Tuning a minibinder against a Mesorhizobium DUF167 domain-containing protein

Target sequence: MSTPFRLRDNGIDLFVRLTPKAALDRIDGIETAADGRSHLKARVRAVPENGAANQALERMMAKALGVRVSAVSVVASVIC

Starting binder, 66 residues: NILMIRVKYRKKNKKKVIKRFAKIVLTALIISYGLEAAEEMLLEMFKDDGFNIEDLLFEEEEEEED

The predicted pose of the binder on its target:
């Protein structure tokens, strides 16, 4: 079973499906795609434009993990 | 769309951050697969991390009782 993350000595790489314009910010579970890859599901209230949804996801993850917001970044978008 | 997120932490904070991350993953697994499956799946996902993730998570939860 594939995992939605990879642990490093100094970090975590994590795959997330992000739903913008939601009623609240929340982690929604884990999904396995038809190709067998897994990802976390997340929702944020922010709109998808101007990086706002990505920034909201960064803030939510930073708060949940107890790290600075600057320590969390969206580094890639995978188009399916 | 699926995003890749990178989280950085200092080595001294690794254990604490991984503990919190494991709780997030566990909650997500419970939502998607139910409690009975979620623990087994969590252990499999973290098996090669150099931590005993079960001890890390249960120590925090069970210290309240014991």
């Amino acid at each position: 079973m594939s995992t939605p993350f990879r642990l490093r000595d100094n970090g975590i790489d994590l795959f997330v499906r992000l739903t913008p314009k939601a009623a609240l910010d929340r982690i929604d579970g884990i999904e396995t795609a038809a190709d067998g890859r897994s990802h976390l599901k997340a929702r944020v209230r922010a709109v998808p434009e101007n990086g706002a949804a990505n920034q909201a996801l960064e803030r939510m993850m930073a708060k949940a993990l107890g790290v600075r917001v600057s320590a969390v970044s969206v580094v890639a978008s995978v188009i399916c | 769309n699926i995003l890749m997120i990178r989280v950085k932490y200092r080595k001294k904070n690794k254990k604490k951050v991984i503990k919190r991350f494991a709780k997030i993953v566990l909650t997500a697994l419970i939502i998607s697969y139910g409690l009975e499956a979620a623990e087994e799946m969590l252990l499999e996902m973290f098996k090669d991390d150099g931590f005993n993730i079960e001890d890390l998570l249960f120590e925090e939860e069970e210290e309240e009782e014991d």

The binder's first strand lies between two target strands, making backbone hydrogen bonds along Ile12 to Val16 on one side and Ala71 to Val78 on the other. Its two helices cover a largely nonpolar surface that includes target Phe5, Leu7, Ile30 and Leu65.

All structures and binding outcomes here come from a model, and none has been measured. Each round makes two changes to the baseline, the best binder so far.

1. What happens with lysine in place of Met4, which touches target Phe15 and Val75, and glutamine in place of Ile31, which touches target Asp28 and Gly29? The pair is predicted to be tolerated, without gain, so the baseline stays. Lys4 adds target Asp13 to the old contacts, while Gln31 loses Gly29. Lysine's long carbon stem may stand in for methionine.

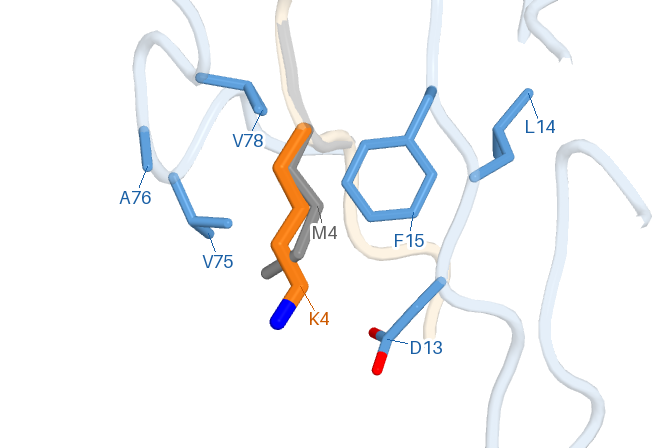
Lysine (orange) in place of Met4 (gray), with target residues including Asp13, Phe15 and Val75 in blue. Each close-up shows one of several predicted models, with close polar atoms joined by dashes; the text counts only contacts that most of the models share.

2. What about valine in place of Met4, beside target Phe15 and Val75, with tyrosine in place of Asp49, which meets target Leu7 from the second helix? Predicted affinity is higher, and both changes enter the baseline. Val4 adds packing against target Ala76, and Tyr49 hydrogen-bonds to the backbone of Leu7. Valine favors strands, and a ring suits a leucine neighbor better than a charge does, so either could be responsible.

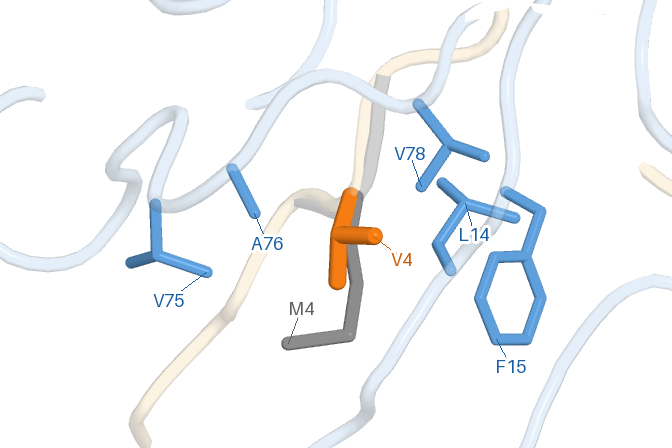
Valine in place of Met4, near target Phe15, Val75 and Ala76.

3. Binder Arg6 forms a salt bridge with target Asp13 near the like-charged Arg8, and binder Leu29 touches target Ile30. How do tyrosine in place of Arg6 and lysine in place of Leu29 fare? They are predicted to impair binding. Tyr6 trades the bridge for packing against target Arg8 and Gly11, and Lys29 brings a charge beside nonpolar Ile30. Either might be costly.

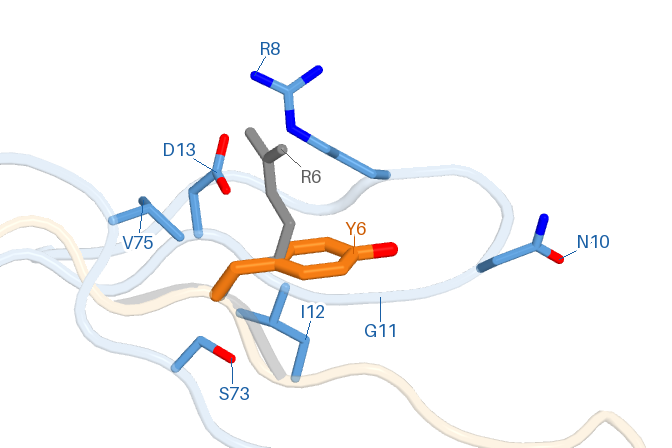
Tyrosine in place of Arg6, near target Arg8, Gly11 and Asp13.

4. What follows from histidine in place of Arg6, the partner of target Asp13, and leucine in place of Phe21, which sits among target Phe5, Leu7, Ile12, Leu14 and Leu65? Predicted affinity is about the same, and the baseline holds. His6 hydrogen-bonds to Asp13, while Leu21 keeps only Phe5 and Ile12, suggesting that the ring's wider reach is dispensable.

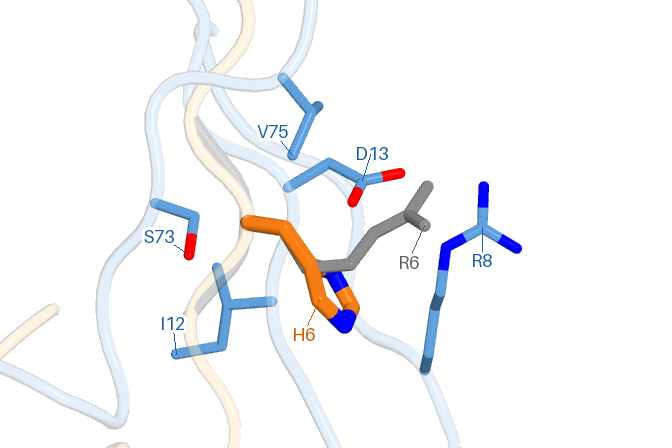
Histidine in place of Arg6, near target Arg8, Asp13 and Val75.

5. Binder Ile5 touches target Leu14, Val16 and Leu57, and binder Ile24 touches target Ala64 and Leu65. What do leucine in place of Ile5 and valine in place of Ile24 do? The design is about as likely to bind, by the model, and is not kept. Leu5 leaves Val16 but reaches target Met61, Val72 and Val74, whereas the shorter Val24 only grazes its neighbors. A gain and a loss may cancel.

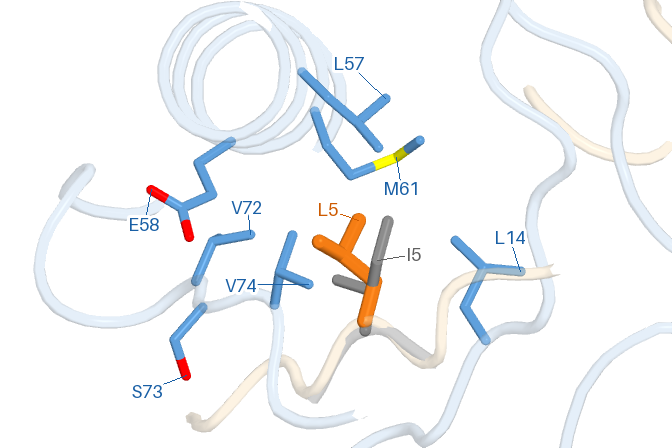
Leucine in place of Ile5, near target Leu57, Met61 and Val74.

6. What if leucine in place of Ile5, by target Val16 and Leu57, joins leucine in place of Phe21, by target Phe5 and Leu65? The combination is predicted to improve binding and becomes the baseline. Leu5 again reaches target Met61, Val72 and Val74, now retaining Val16, and Leu21 rests on target Phe5 and Ile12. The two may fit this nonpolar interior better together, though neither is tested alone.

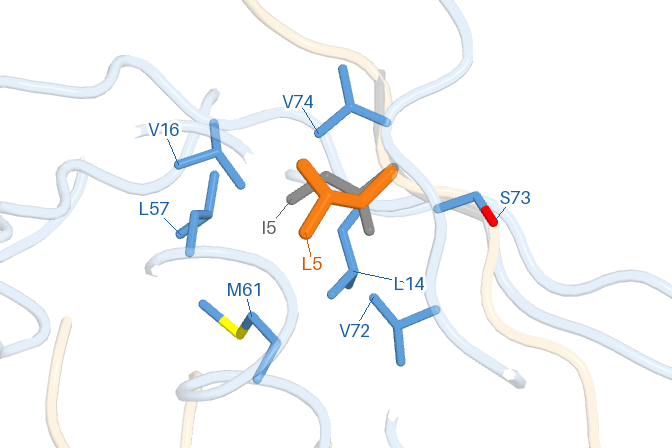
Leucine in place of Ile5, near target Val16, Met61 and Val72.

7. Binder Leu3 touches target Leu18, Val74 and Ser77, and binder Val4 touches target Asp13, Phe15, Val75 and Ala76. How does the strand take methionine in place of each? Predicted affinity is lower. The backbone bonds survive, but Met3 loses packing with Ser77 and Met4 with Ala76. Flexible, unbranched side chains may fit less snugly here.

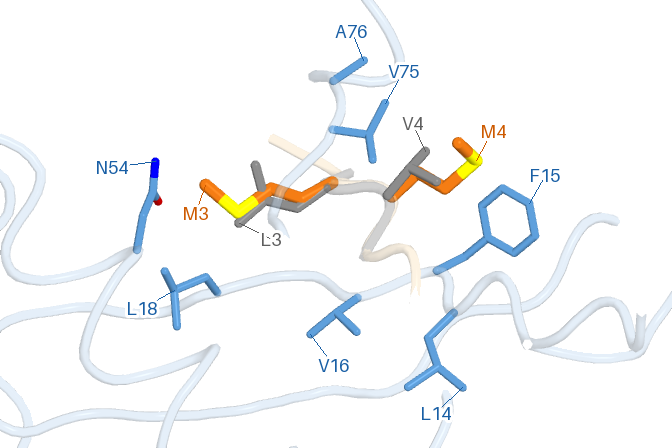
Methionines in place of Leu3 and Val4, near target Phe15, Leu18 and Ala76.

8. What comes of methionine in place of Val4, beside target Ala76, with threonine in place of Ser32, which hydrogen-bonds to the backbone of target Ile30? This is predicted to be damaging. Thr32 keeps that bond, but Met4 gives up packing with Ala76, and binder Leu5 loses target Val72. Looser strand packing is a plausible cause.

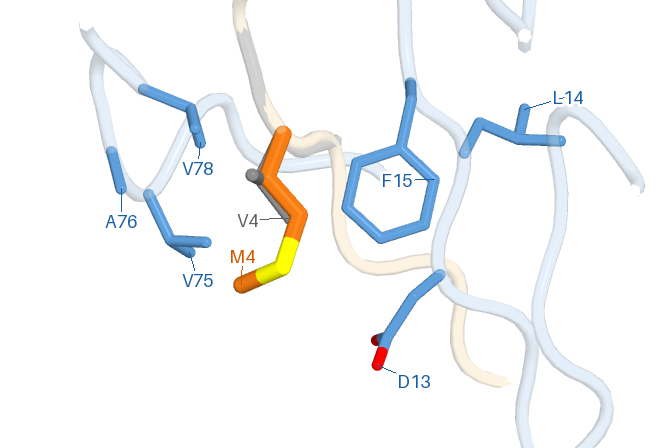
Methionine in place of Val4, near target Asp13, Phe15 and Ala76.

9. Binder Tyr9, in the loop after the strand, lies against target Asn10, Gly11 and Ile12 and hydrogen-bonds to the backbone of Arg8. What about methionine in place of both Tyr9 and Val4, the neighbor of target Ala76? The model finds binding less likely. Met9 preserves the packing but loses the Arg8 bond, and the Met4 side chain again misses Ala76. Both losses could contribute.

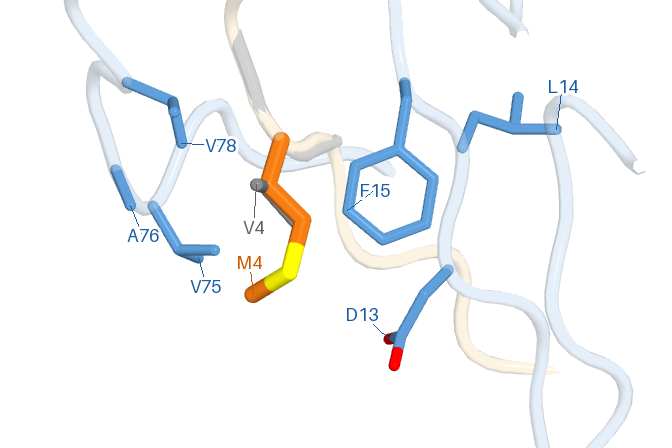
Methionine in place of Val4, near target Phe15, Val75 and Ala76.

10. Binder Ile2 touches target Phe15, Arg17 and His39 and pairs with the backbone of Val78. How does proline in place of Ile2 fare alongside methionine in place of Tyr9, the partner of target Arg8? The changes are predicted to impair binding. Pro2 retains only His39, and Met9 again lacks the Arg8 bond. Proline has no backbone NH and may fray the strand.

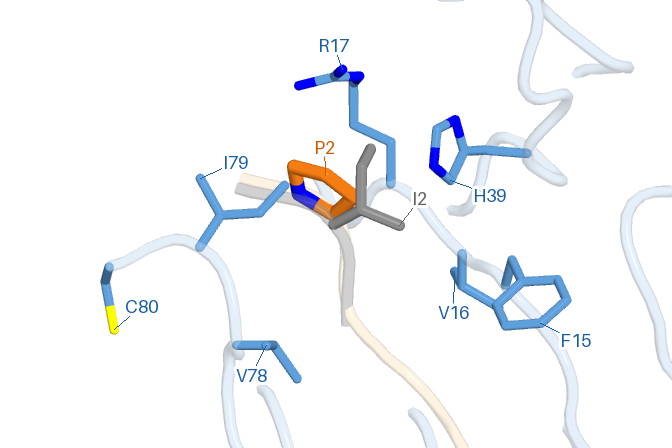
Proline in place of Ile2, near target Phe15, Arg17, His39 and Val78.

11. And lysine in place of Ile2, by target Phe15 and Arg17, with alanine in place of Ser32, which bonds to target Ile30? Predicted affinity is lower. Lys2 touches only target His39 and loses the pairing with Val78, perhaps repelled by Arg17. Ala32 has no hydroxyl to bond with Ile30, which may add to the cost.

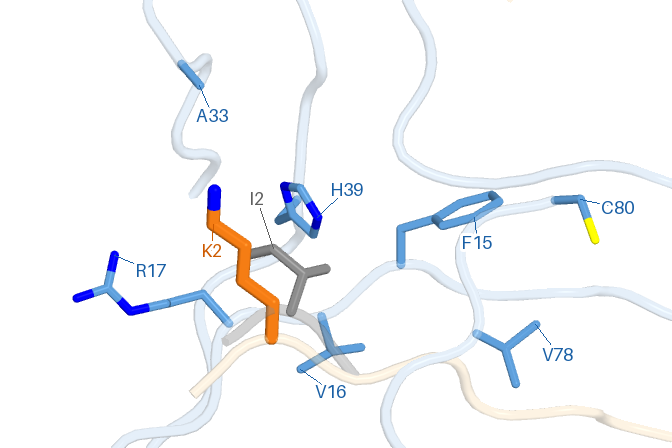
Lysine in place of Ile2, near target Phe15, Arg17 and His39.

12. What results from valine in place of Ile2, on target Phe15, and aspartate in place of Arg6, bridged to target Asp13? The pair is predicted to be tolerated, leaving the baseline as it is. Val2 keeps target Phe15, His39 and the Val78 pairing, probably because it branches like isoleucine. Asp6 bridges to target Arg8 but sits near Asp13, so either charge meets both attraction and repulsion.

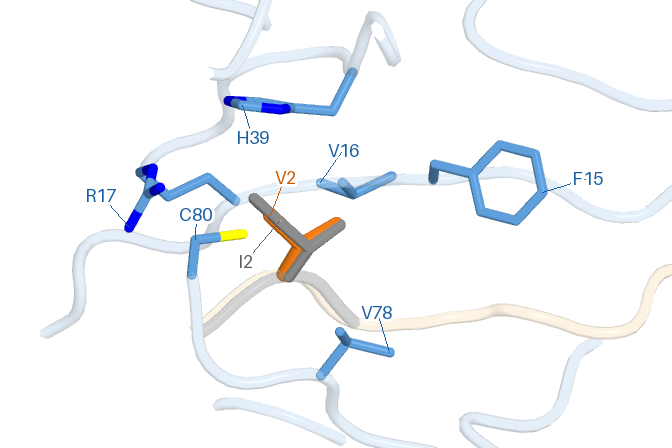
Valine in place of Ile2, near target Phe15, His39 and Cys80.

13. Binder Lys11 only brushes target Asn10, while binder Arg20 hydrogen-bonds to the backbone of target Lys63 and Ala64. What do arginine in place of Lys11 and lysine in place of Arg20 do? Predicted affinity hardly moves, and neither is adopted. Arg11 finds no lasting partner, and Lys20 touches only target Leu65, so those hydrogen bonds appear inessential.

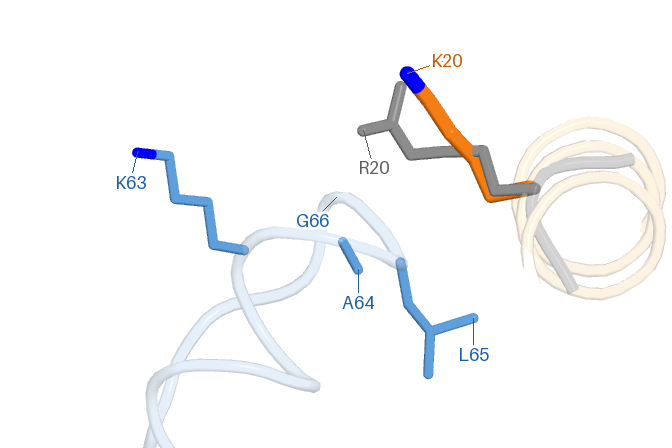
Lysine in place of Arg20, near target Lys63, Ala64 and Leu65.

14. What about histidine in place of Asn1, which hydrogen-bonds to target Ser77, and phenylalanine in place of Arg6, the partner of target Asp13? The design is less likely to bind, by the model. His1 instead touches target Ile79, and Phe6 spreads over target Arg8, Asn10, Gly11 and Ile12. The added packing apparently fails to repay the lost polar interactions.

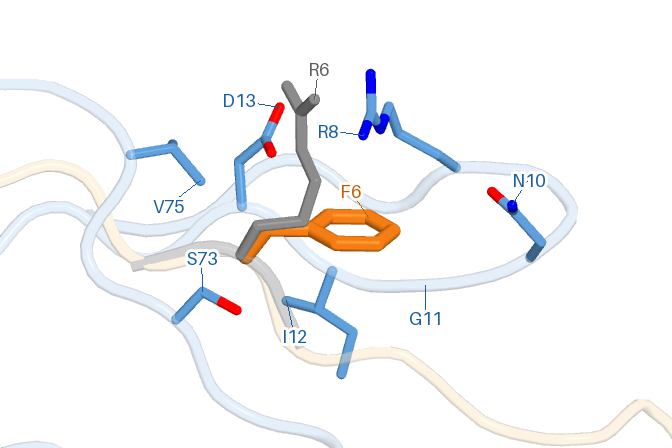
Phenylalanine in place of Arg6, near target Arg8, Asn10 and Asp13.

15. How does the binder respond to valine in place of Leu3, against target Leu18 and Ser77, and methionine in place of Arg20, bonded to target Lys63 and Ala64? Predicted affinity is lower. Val3 gains packing with target Val16 but loses Leu18 and Ser77, and Met20 loses the hydrogen bonds. Since round 13 tolerates losing those bonds, the shortened position 3 is the likelier cause.

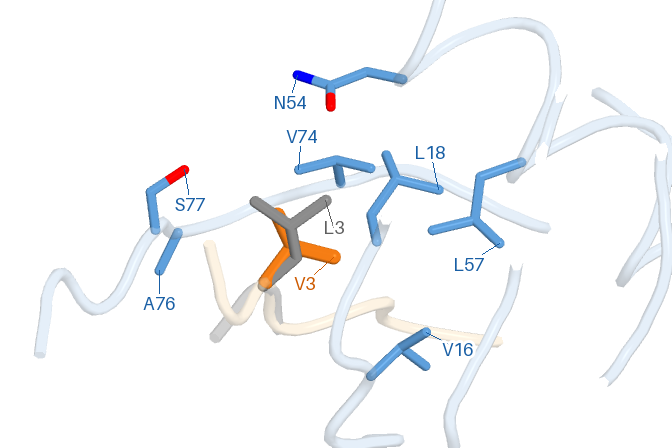
Valine in place of Leu3, near target Val16, Leu18 and Ser77.

16. What happens with histidine in place of Arg6, beside target Asp13, and lysine in place of Tyr9, against target Asn10 to Ile12? The pair is predicted to be damaging. His6 bonds to Asp13, as it does when tolerated in round 4. That points to Lys9, which bonds to the backbone of target Asp9 but gives up Arg8, Gly11 and Ile12.

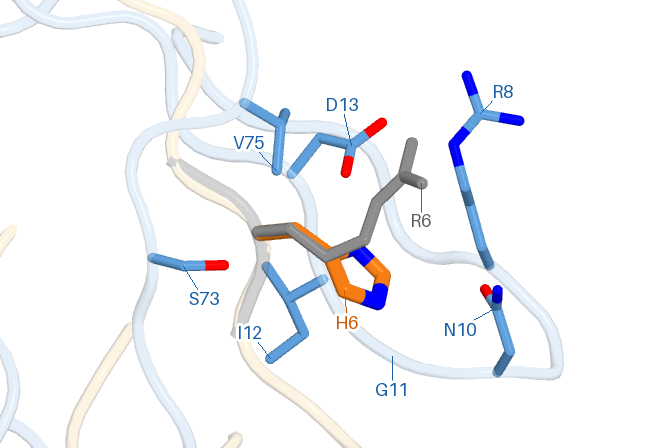
Histidine in place of Arg6, near target Asn10, Gly11 and Asp13.

17. Binder Val17 skims target Ile12, Leu65 and Val67, and binder Ala28 rests on target Gly29. What follows from serine in place of Val17 and glutamate in place of Ala28? They are predicted to impair binding. Glu28 adds target Ile27, Ile30 and a bond to the Gly29 backbone, but binder Ile31 loses target Asp28 and Gly29. Glutamate may crowd the helix, and polar Ser17 may suit its unchanged nonpolar neighbors poorly.

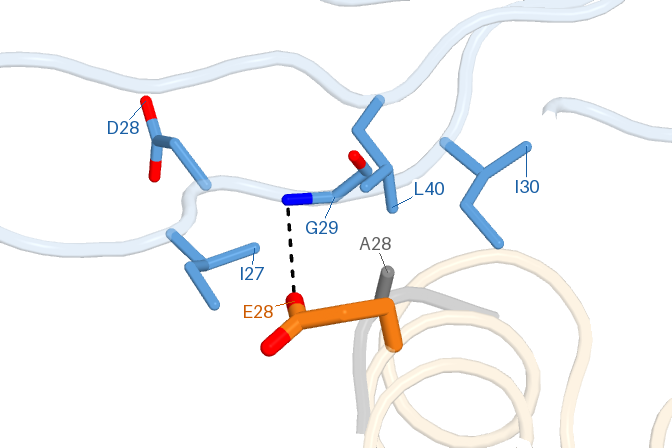
Glutamate in place of Ala28, near target Ile27, Gly29 and Ile30.

The best design is the baseline from round 6, carrying Val4, Leu5, Leu21 and Tyr49. Its predicted affinity is higher than the starting binder's, and its interface is modelled with confidence.

Final sequence: NILVLRVKYRKKNKKKVIKRLAKIVLTALIISYGLEAAEEMLLEMFKDYGFNIEDLLFEEEEEEED

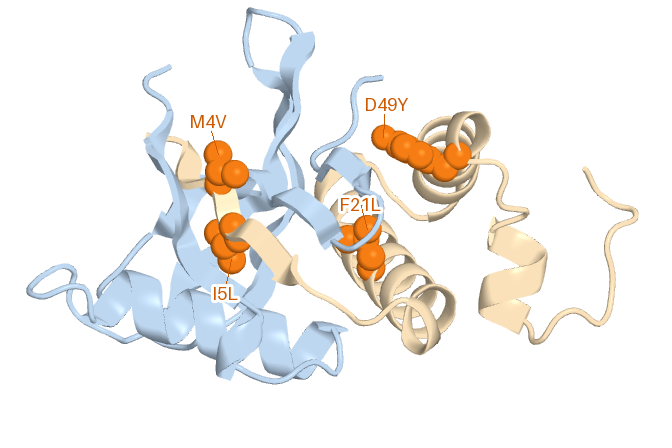
The final complex, with the target pale blue, the binder pale orange and the changed side chains as orange spheres.

The predictions favor a binder whose strand pairs with the target along both edges and carries branched nonpolar side chains: isoleucine or valine at position 2, leucine at 3, valine at 4, and leucine at 5, reaching toward target Met61. Position 6, between target Arg8 and Asp13, accepts arginine, histidine or aspartate, and tyrosine at 9 supplies both packing and a hydrogen bond. On the helices, they favor leucine at 21 and tyrosine at 49 over the patch around target Phe5.

They disfavor designs with proline or lysine at 2, methionine or valine at 3, methionine at 4, phenylalanine or tyrosine at 6, methionine or lysine at 9, or serine at 17 with glutamate at 28. Because the changes come in pairs, each single-position preference remains an inference.